Side-chain swaps in an antibody Fv against TerB

The target was the tellurium resistance protein TerB from Pseudomonas: MVSETSELLVTLDKLILSLKCTGKTGPAEFFAKKSIELQAGGTADAALQGLSTCIAIAQYGDFTFSEERLLEAVVEAAIRGRN

Starting Fv, numbered sequentially along each chain: VH: QVQLVQSGAEVKKPGSSVKVSCKASGGSFRNNAYSWVRQAPGQGLEWMGGIFLPFGTANYAQKFQGRVTITADESTSTAYMELSSLRSEDTAVYYCARNNLKNNALEFWGQGTLVTVSS VL: DIVMTQSPDSLAVSLGERATINCKSSQSLLDSIRPEYRLAWYQQKPGQPPKLLIYWASTRASGVPDRFSGSGSGTDFTLTISSLQAEDVAVYYCQQTLGSTSTFGQGTKVEIK

Predicted structure:
Amino acid sequence: MVSETSELLVTLDKLILSLKCTGKTGPAEFFAKKSIELQAGGTADAALQGLSTCIAIAQYGDFTFSEERLLEAVVEAAIRGRN
Amino acid sequence: QVQLVQSGAEVKKPGSSVKVSCKASGGSFRNNAYSWVRQAPGQGLEWMGGIFLPFGTANYAQKFQGRVTITADESTSTAYMELSSLRSEDTAVYYCARNNLKNNALEFWGQGTLVTVSS
Amino acid sequence: DIVMTQSPDSLAVSLGERATINCKSSQSLLDSIRPEYRLAWYQQKPGQPPKLLIYWASTRASGVPDRFSGSGSGTDFTLTISSLQAEDVAVYYCQQTLGSTSTFGQGTKVEIK
């Protein structure tokens, strides 16, 4: 039903929305760019790789607890999508 | 190979500001994180702050909040650290470093910049 | 800020003997999202910038001799030099990289006995 890519995109959109609502414009734009790249054939693999390894940068975003949980779900979905 | 080359030593008066530069080469600049660490004579390492360029924001150690500004210029592949309201206890070697994005450890270090604050 | 405390402040060890440096954090360094401890070790020789030895508490950085090893979990971490060499005389620092800000331990000076 929902593909691994669709699940990743939905989770990523939730993260982007939360970041916008909490005023984290830089991080929101970063993940919005990744969402666009995932939907483009030429850049999807690079975006997937980037998302699967991005967890270490969370400290620079001052994320809320719920945003950290969403980021974890994004990373896990990206790892599954690579496989 | 990644290289970080810092600006030269500076002598400053109390109350002034200093801006140290750190030019990166040998890799992508814009998709990286950079940290600033200082070391007063005979003392240990003290993390001042860092920036992840894609986020466009910096985080600062509480001790330096309000006095330090960390920025970057993508067109010159250069990170900057500016420390204001200098005091004699700000005399130190200031290092820039590039974080490894997988683990946030400081993998590559600049040569250091001695800043001396004296009247 | 997460406080990092090293012990001892200085250590004298005979050539070829084991050196052990401890680092304790004021809170767990386990990443809430990934199963890694956000703890790094650095070596600094006089007049030089620090050099990364260990990350994720126990993973050796590229080019670091295998006599250097890291261990520990939670709040208690250890750097071990299994057979001290003359070139290992340095100050060693632990660093936490978990929080929104980072902190170093105060350093441990290692000398030849």
């Amino acid at each position: 039903m929902v593909s691994e890519t669709s699940e990743l995109l939905v989770t990523l959109d939730k993260l982007i929305l939360s970041l916008k609502c909490t005023g984290k414009t830089g991080p929101a734009e970063f993940f919005a760019k990744k969402s666009i790249e995932l939907q483009a054939g030429g850049t999807a693999d690079a975006a997937l790789q980037g998302l699967s390894t991005c967890i270490a940068i969370a400290q620079y975003g001052d994320f809320t607890f719920s945003e950290e949980r969403l980021l974890e779900a994004v990373v896990e979905a990206a790892i599954r999508g690579r496989n | 190979q990644v290289q970080l080359v810092q600006s030269g030593a500076e002598v400053k008066k109390p109350g002034s500001s200093v801006k140290v530069s750190c030019k990166a080469s040998g890799g992508s600049f814009r998709n990286n994180a950079y940290s600033w660490v200082r070391q007063a004579p005979g003392q240990g390492l003290e993390w001042m702050g860092g920036i992840f360029l894609p986020f466009g924001t910096a985080n600062y150690a509480q001790k330096f909040q309000g006095r330090v500004t960390i920025t970057a210029d993508e067109s010159t592949s250069t990170a900057y650290m500016e420390l204001s309201s200098l005091r004699s206890e700000d005399t130190a070697v200031y290092y820039c470093a590039r974080n490894n994005l997988k683990n946030n450890a400081l993998e590559f270090w600049g040569q250091g910049t001695l800043v001396t604050v004296s009247s | 800020d997460i406080v990092m405390t090293q012990s001892p402040d200085s250590l004298a060890v005979s050539l070829g003997e084991r050196a052990t440096i401890n680092c304790k954090s004021s809170q767990s360094l386990l990443d809430s999202i990934r199963p890694e401890y956000r703890l790094a070790w650095y070596q600094q020789k006089p007049g030089q910038p620090p050099k990364l030895l260990i990350y994720w508490a126990s993973t050796r950085a590229s080019g670091v001799p295998d006599r250097f090893s890291g261990s520990g979990s939670g709040t208690d971490f250890t750097l071990t030099i299994s057979s001290l060499q003359a070139e290992d005389v340095a100050v060693y620092y632990c660093q936490q990289t978990l929080g929104s800000t980072s902190t170093f331990g105060q350093g441990t000076k290692v000398e030849i006995k």

All structures and binding effects were predicted by computation, and none was measured in an experiment.

1. Introduced into the starting design, heavy F52Y produced a predicted loss in binding. In CDR-H2, F52 had rested against target F30, I57 and Y60, whereas the tyrosine variant could not be placed reliably. The added hydroxyl may have been a poor fit for this largely hydrophobic patch. The starting design remained the parent.

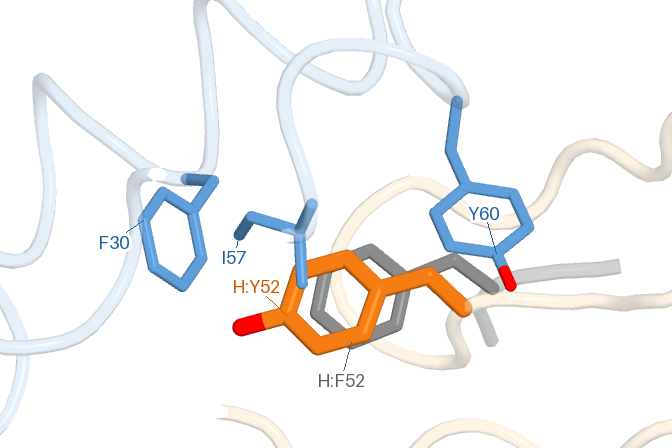
Heavy F52Y, with the old side chain in gray, the new one in orange, and target F30, I57 and Y60 in blue. Here and below, any dashes link polar atoms that lie close in one sampled model; the discussion ignores those that don't recur across predictions.

2. When light R38F was applied, modelled binding stayed about flat. The CDR-L1 arginine had only grazed target I55 and A56. Phenylalanine packed against I55 and heavy K102 reached target T53, but light I33 lost its own contact with I55. These changes may have cancelled out, and the swap was dropped.

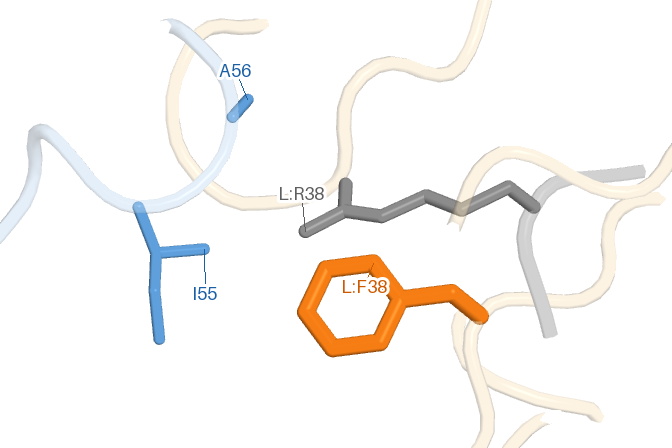
Light R38F beside target I55 and A56.

3. Light L29F put predicted binding above the parent's. The CDR-L1 leucine had made no lasting contact, while phenylalanine lay against target F65 and R69. The pose shifted: heavy S35 gained a hydrogen bond to target Y60, heavy N99 packed against that tyrosine, and the light I33 backbone bonded to target E72. Heavy N104 lost its hydrogen bond to target Q59, and light I33 left target I55. An aromatic ring suits both phenylalanine and arginine neighbours, and may have favored the new seating. This variant became the parent.

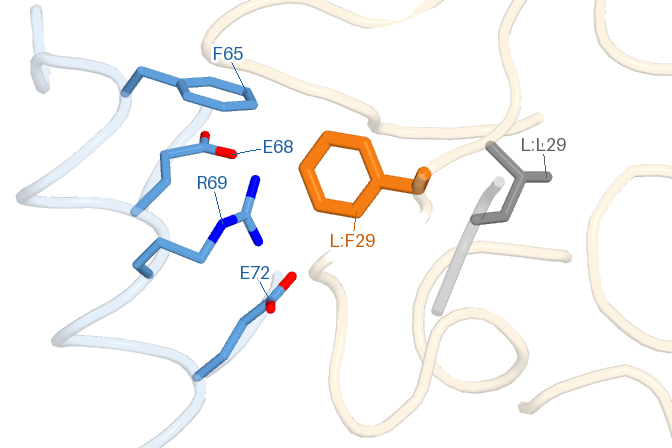
Light L29F near target F65, E68, R69 and E72, with the old binder laid onto the new pose.

4. Against the parent, heavy F55L lost heavily on predicted binding. This CDR-H2 ring had been surrounded by target P27, F30, I57, Y60, G61 and F63. With leucine, no dependable pose emerged. Leucine is also hydrophobic, so the site probably needed the size and flat shape of phenylalanine. F55 stayed.

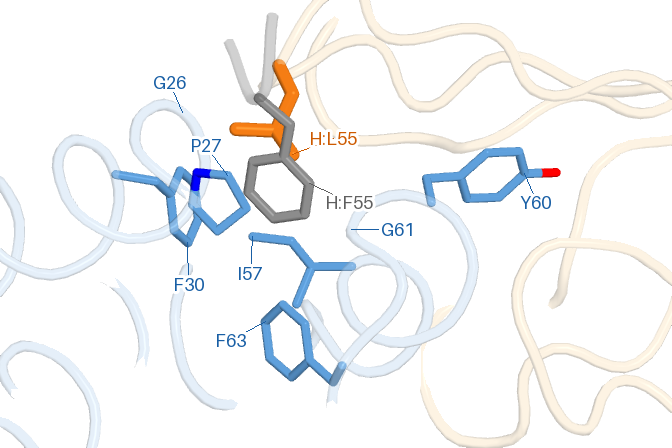
Heavy F55L among target P27, F30, I57, Y60, G61 and F63.

5. After heavy S35R, computed affinity was about the same. Arginine preserved the CDR-H1 serine's hydrogen bond to target Y60, added one to target Q59 and packed against both. Heavy N104 switched its hydrogen bond from the target A56 backbone to Q59, and light Y37 came off target I55. The cost of confining a long, charged side chain may have offset the new contacts. The parent was kept.

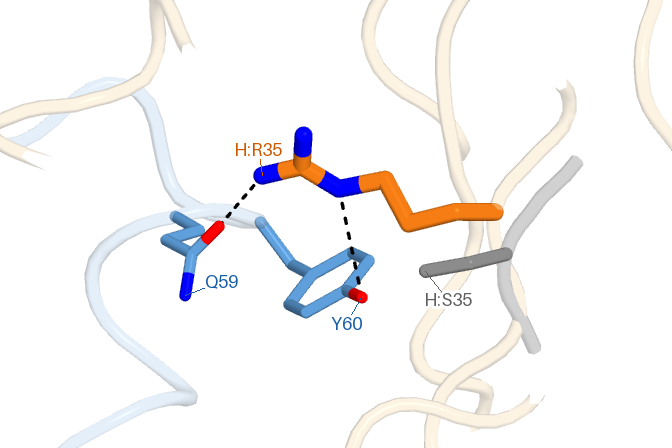
Heavy S35R with target Q59 and Y60.

6. Introduced together, heavy Y34E, light S32H and light S100G produced essentially no net change in predicted binding. Heavy position 34 gave up a faint contact with target Y60. In CDR-L1, histidine hydrogen-bonded to target E68 where serine had bonded to E72. In CDR-L3, S100 had brushed target Q59, F63 and E68, and glycine brushed Q59 and D62. Heavy N104 lost its bond to the target A56 backbone. The individual effects could not be separated, and none of the swaps was retained.

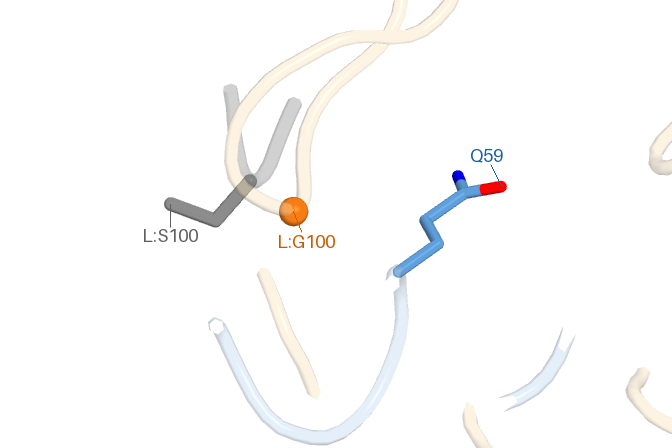
Light S100G near target Q59, with the old binder laid onto the new pose.

7. When heavy S35Y was applied, modelled binding went down. Tyrosine leaned on target Y60 but lacked serine's hydrogen bond to it. Light I33 lost its backbone bond to target E72 and its contact with A73, while heavy N104 traded the target A56 backbone for Q59. Since the bulky arginine had been tolerated, the missing Y60 bond or the rigid ring seemed a likelier cause than size alone. Serine stayed.

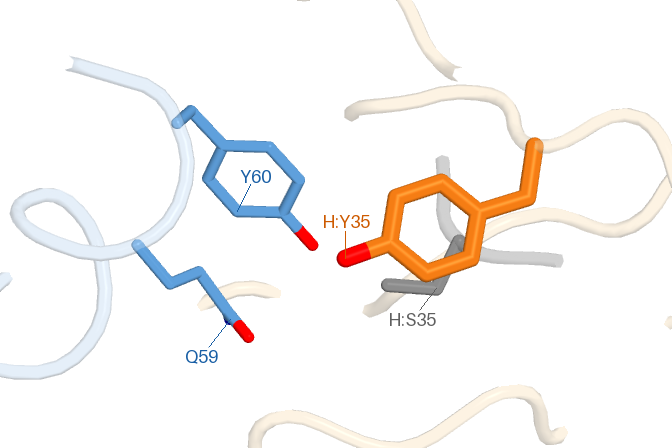
Heavy S35Y with target Q59 and Y60.

8. Heavy F52M, heavy K102L and light G99Y together put predicted binding far below the parent's. Previously, heavy F52 had contacted target F30 and Y60, heavy K102 in CDR-H3 had met target T53, and the light G99 backbone in CDR-L3 had hydrogen-bonded to target E68. The variant had no trustworthy pose. Removing the CDR-H2 ring or crowding the glycine site could have been responsible, but no swap was isolated. All were discarded.

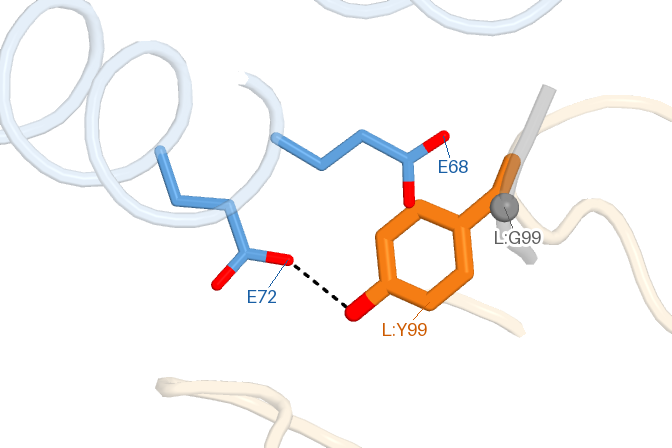
Light G99Y near target E68 and E72.

9. Against the parent, the combination of heavy S35V, heavy F52L and light I33T lost by a wide margin on computed binding. Its placement was too uncertain to read contacts from. Valine could not supply serine's hydrogen bond to target Y60, and leucine lacked the ring that had met target F30 and Y60. Threonine offered less hydrophobic surface where light I33 had lain along target E72, A73 and E76. Any of these might have mattered, and the parent stood.

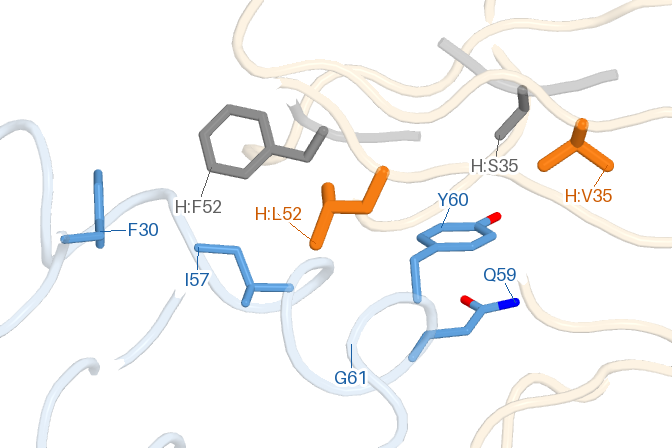
Heavy F52L and S35V with target F30, I57, Q59, Y60 and G61.

10. Introduced into the parent, heavy Y34L, F55Y and L101F produced a large predicted loss in binding. Heavy Y34 had only skimmed target Y60, but heavy F55 had occupied the patch around target P27, F30 and F63, and L101 in CDR-H3 had rested on target I57. No reliable complex was obtained. A buried hydroxyl at 55 or extra bulk at 101 was a plausible cause, though neither was tested alone. The set was dropped.

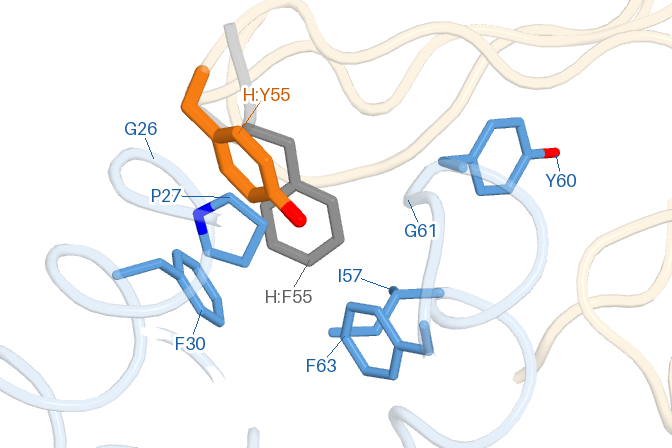
Heavy F55Y near target P27, F30, I57, Y60 and F63, with the variant laid onto the earlier design's pose.

11. When light T97P was applied, predicted binding went up. The CDR-L3 threonine had packed against target Q59, which proline hardly reached, so the contacts did not explain the gain. Proline restricts the backbone and may have steadied the loop in a useful shape. The swap was carried forward.

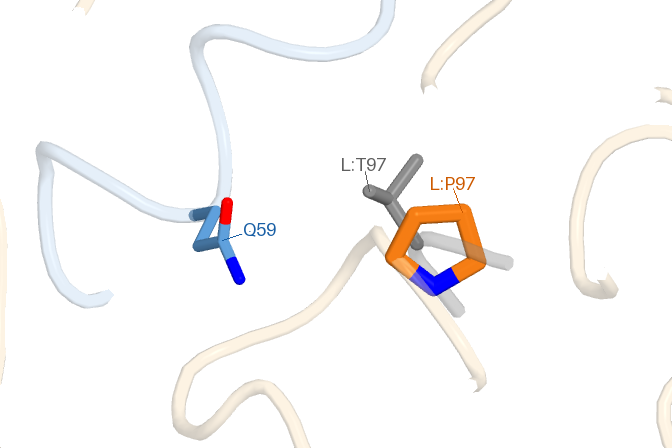
Light T97P beside target Q59.

12. Heavy G50R, heavy N99K and light R34Q together sent modelled binding sharply down from the parent's. Heavy G50 in CDR-H2 had sat at the edge of target Y60, heavy N99 in CDR-H3 had pressed against it, and light R34 in CDR-L1 had formed a salt bridge with target E76. The variant found no convincing pose. Long, positive side chains may have crowded Y60, and neutral glutamine could not keep the salt bridge, but their shares of the loss were unknown. None was kept.

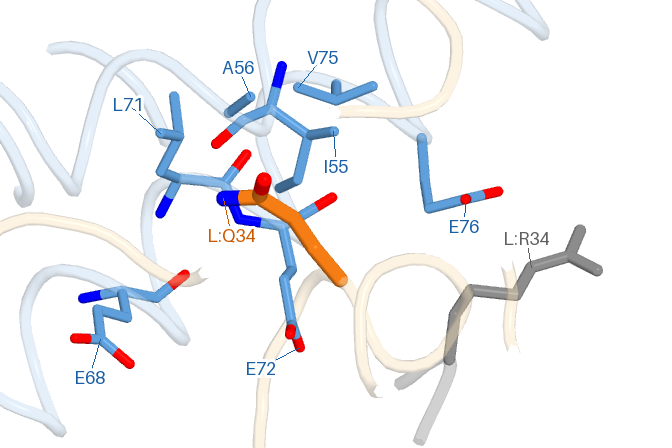
Light R34Q with target residues including E72, V75 and E76, the variant laid onto the earlier design's pose.

13. After heavy N103L, predicted affinity was higher. Neither asparagine nor leucine made a persistent target contact from this CDR-H3 position, so the contacts offered no explanation. An indirect effect on the loop's shape was possible. The variant became the parent.

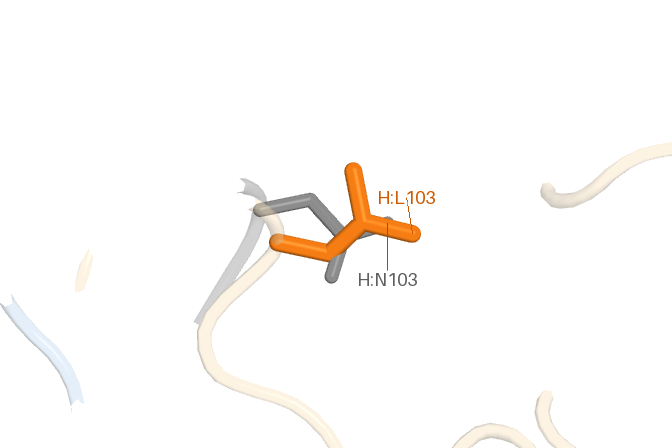
Heavy N103L, with no target residue close enough to be drawn.

14. Introduced into the parent, heavy A33F produced a large loss in computed binding. The CDR-H1 alanine had sat against target Y60. Phenylalanine kept that contact and extended to target A56 and I57, while heavy L101 lost its packing against A56. Despite reaching more of the target, the ring probably intruded on space used by CDR-H3. Alanine was retained.

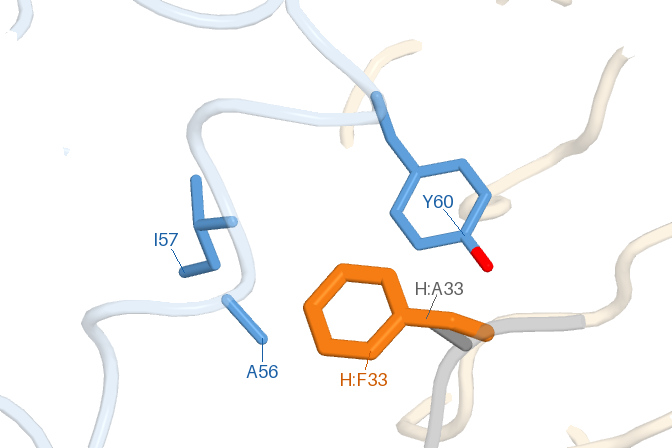
Heavy A33F with target A56, I57 and Y60.

15. When light F29L was applied, reversing the round 3 swap, predicted binding fell steeply. By then light F29 was only brushing target F65, and leucine held no stable contact. The pose moved, breaking the heavy S35 hydrogen bond to target Y60 and separating heavy W47 from target Q59 and heavy N59 from target D62. Heavy T57 gained a bond to the Y60 backbone, and light I33 met target V75. Together with round 3, this suggested that the ring mattered mainly for how the whole Fv sat. F29 stayed.

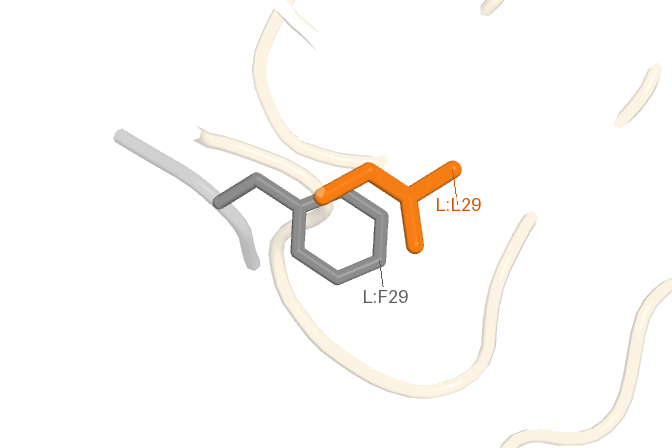
Light F29L, with the old binder laid onto the new pose and no target residue near enough to be drawn.

16. Against the parent, light E36D, Y37R and A57T together won on predicted binding. In CDR-L1, Y37 had touched target I55, whereas arginine made no consistent contact. Neither light position 36 nor position 57 in CDR-L2 engaged the target steadily before or after. The contacts left the gain unexplained, and no single swap could be credited. All three were carried forward.

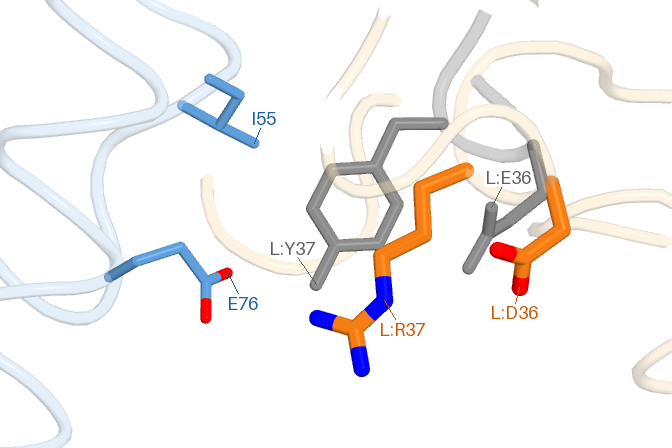
Light Y37R and E36D with target I55 and E76.

17. After heavy L101I, modelled affinity was lower. Leucine had packed against target A56 and I57, with a backbone-to-backbone hydrogen bond to A56. Isoleucine kept the packing and added target C54, but lost that bond. The backbone bond between heavy K102 and target T53 also went, as did the packing of light R38 against target E68. Branching next to the main chain may have pulled CDR-H3 out of register. The swap was rejected.

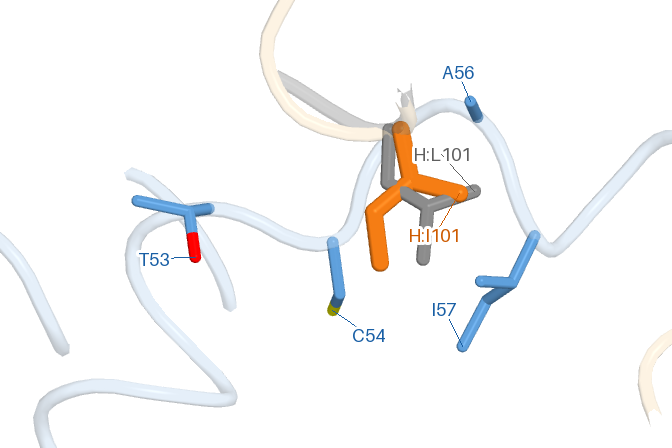
Heavy L101I with target T53, C54, A56 and I57.

18. Introduced into the parent, light S102I produced no appreciable change in predicted binding. In CDR-L3, isoleucine packed against target Q59, which serine had scarcely reached. Heavy N99 gained a hydrogen bond to Q59, light P97 settled against it, and heavy L101 formed a backbone bond with target I55. Light R38 lost its packing against target E68. The added contacts brought no evident benefit, and the parent was kept.

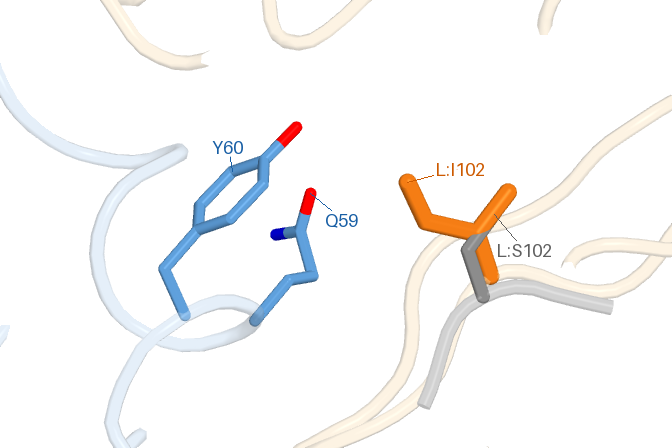
Light S102I with target Q59 and Y60.

The best design came from round 16 and carried heavy N103L with light L29F, E36D, Y37R, A57T and T97P. It was predicted to bind far better than the start, and its interface was modelled with confidence.

Final design: VH: QVQLVQSGAEVKKPGSSVKVSCKASGGSFRNNAYSWVRQAPGQGLEWMGGIFLPFGTANYAQKFQGRVTITADESTSTAYMELSSLRSEDTAVYYCARNNLKLNALEFWGQGTLVTVSS VL: DIVMTQSPDSLAVSLGERATINCKSSQSFLDSIRPDRRLAWYQQKPGQPPKLLIYWTSTRASGVPDRFSGSGSGTDFTLTISSLQAEDVAVYYCQQPLGSTSTFGQGTKVEIK

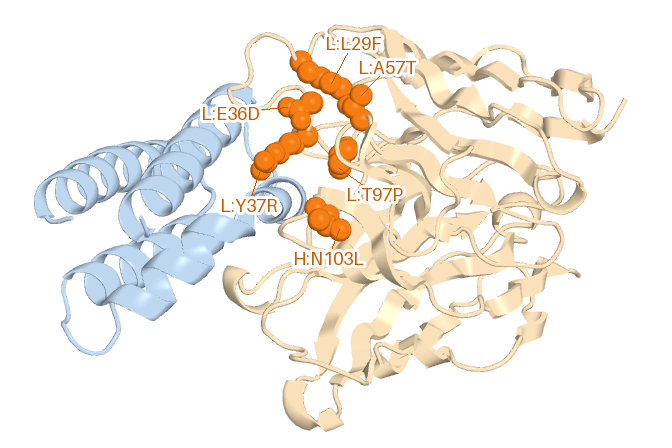
The whole final complex, with the target in pale blue, the binder in pale orange and the side chains that differ from the start as orange spheres.

The predictions favored a closely fitted heavy-chain surface over target F30, I57 and Y60. That meant phenylalanine at heavy 52 and 55, with heavy P54 alongside, a small alanine at heavy 33, and hydrogen bonds to Y60 from heavy S35 and N99. In CDR-H3, leucine was preferred at 101, where it and K102 bonded to the backbone of target A56 and T53. Heavy N59 and N104 supplied hydrogen bonds to target Q59.

On the light chain, the predictions favored phenylalanine at 29, apparently for its effect on the pose. The best model matched charges along a target helix, pairing light D31 with target R69, light R34 with target E76, and light R38 with target E68 and E72, although R38 had been replaceable before the pose shifted. Light I33 lay along that helix, the light G99 backbone bonded to target E68, and light I2 and L98 covered target F65. Proline at light 97, leucine at heavy 103 and the combined swaps at light 36, 37 and 57 were favored despite making little or no direct contact.

The predictions disfavored a hydroxyl on heavy F52, leucine in place of the rings at heavy 55 or light 29, aromatic bulk at heavy 33 or 35, and isoleucine at heavy 101. Extra contacts around target Q59 brought no predicted gain.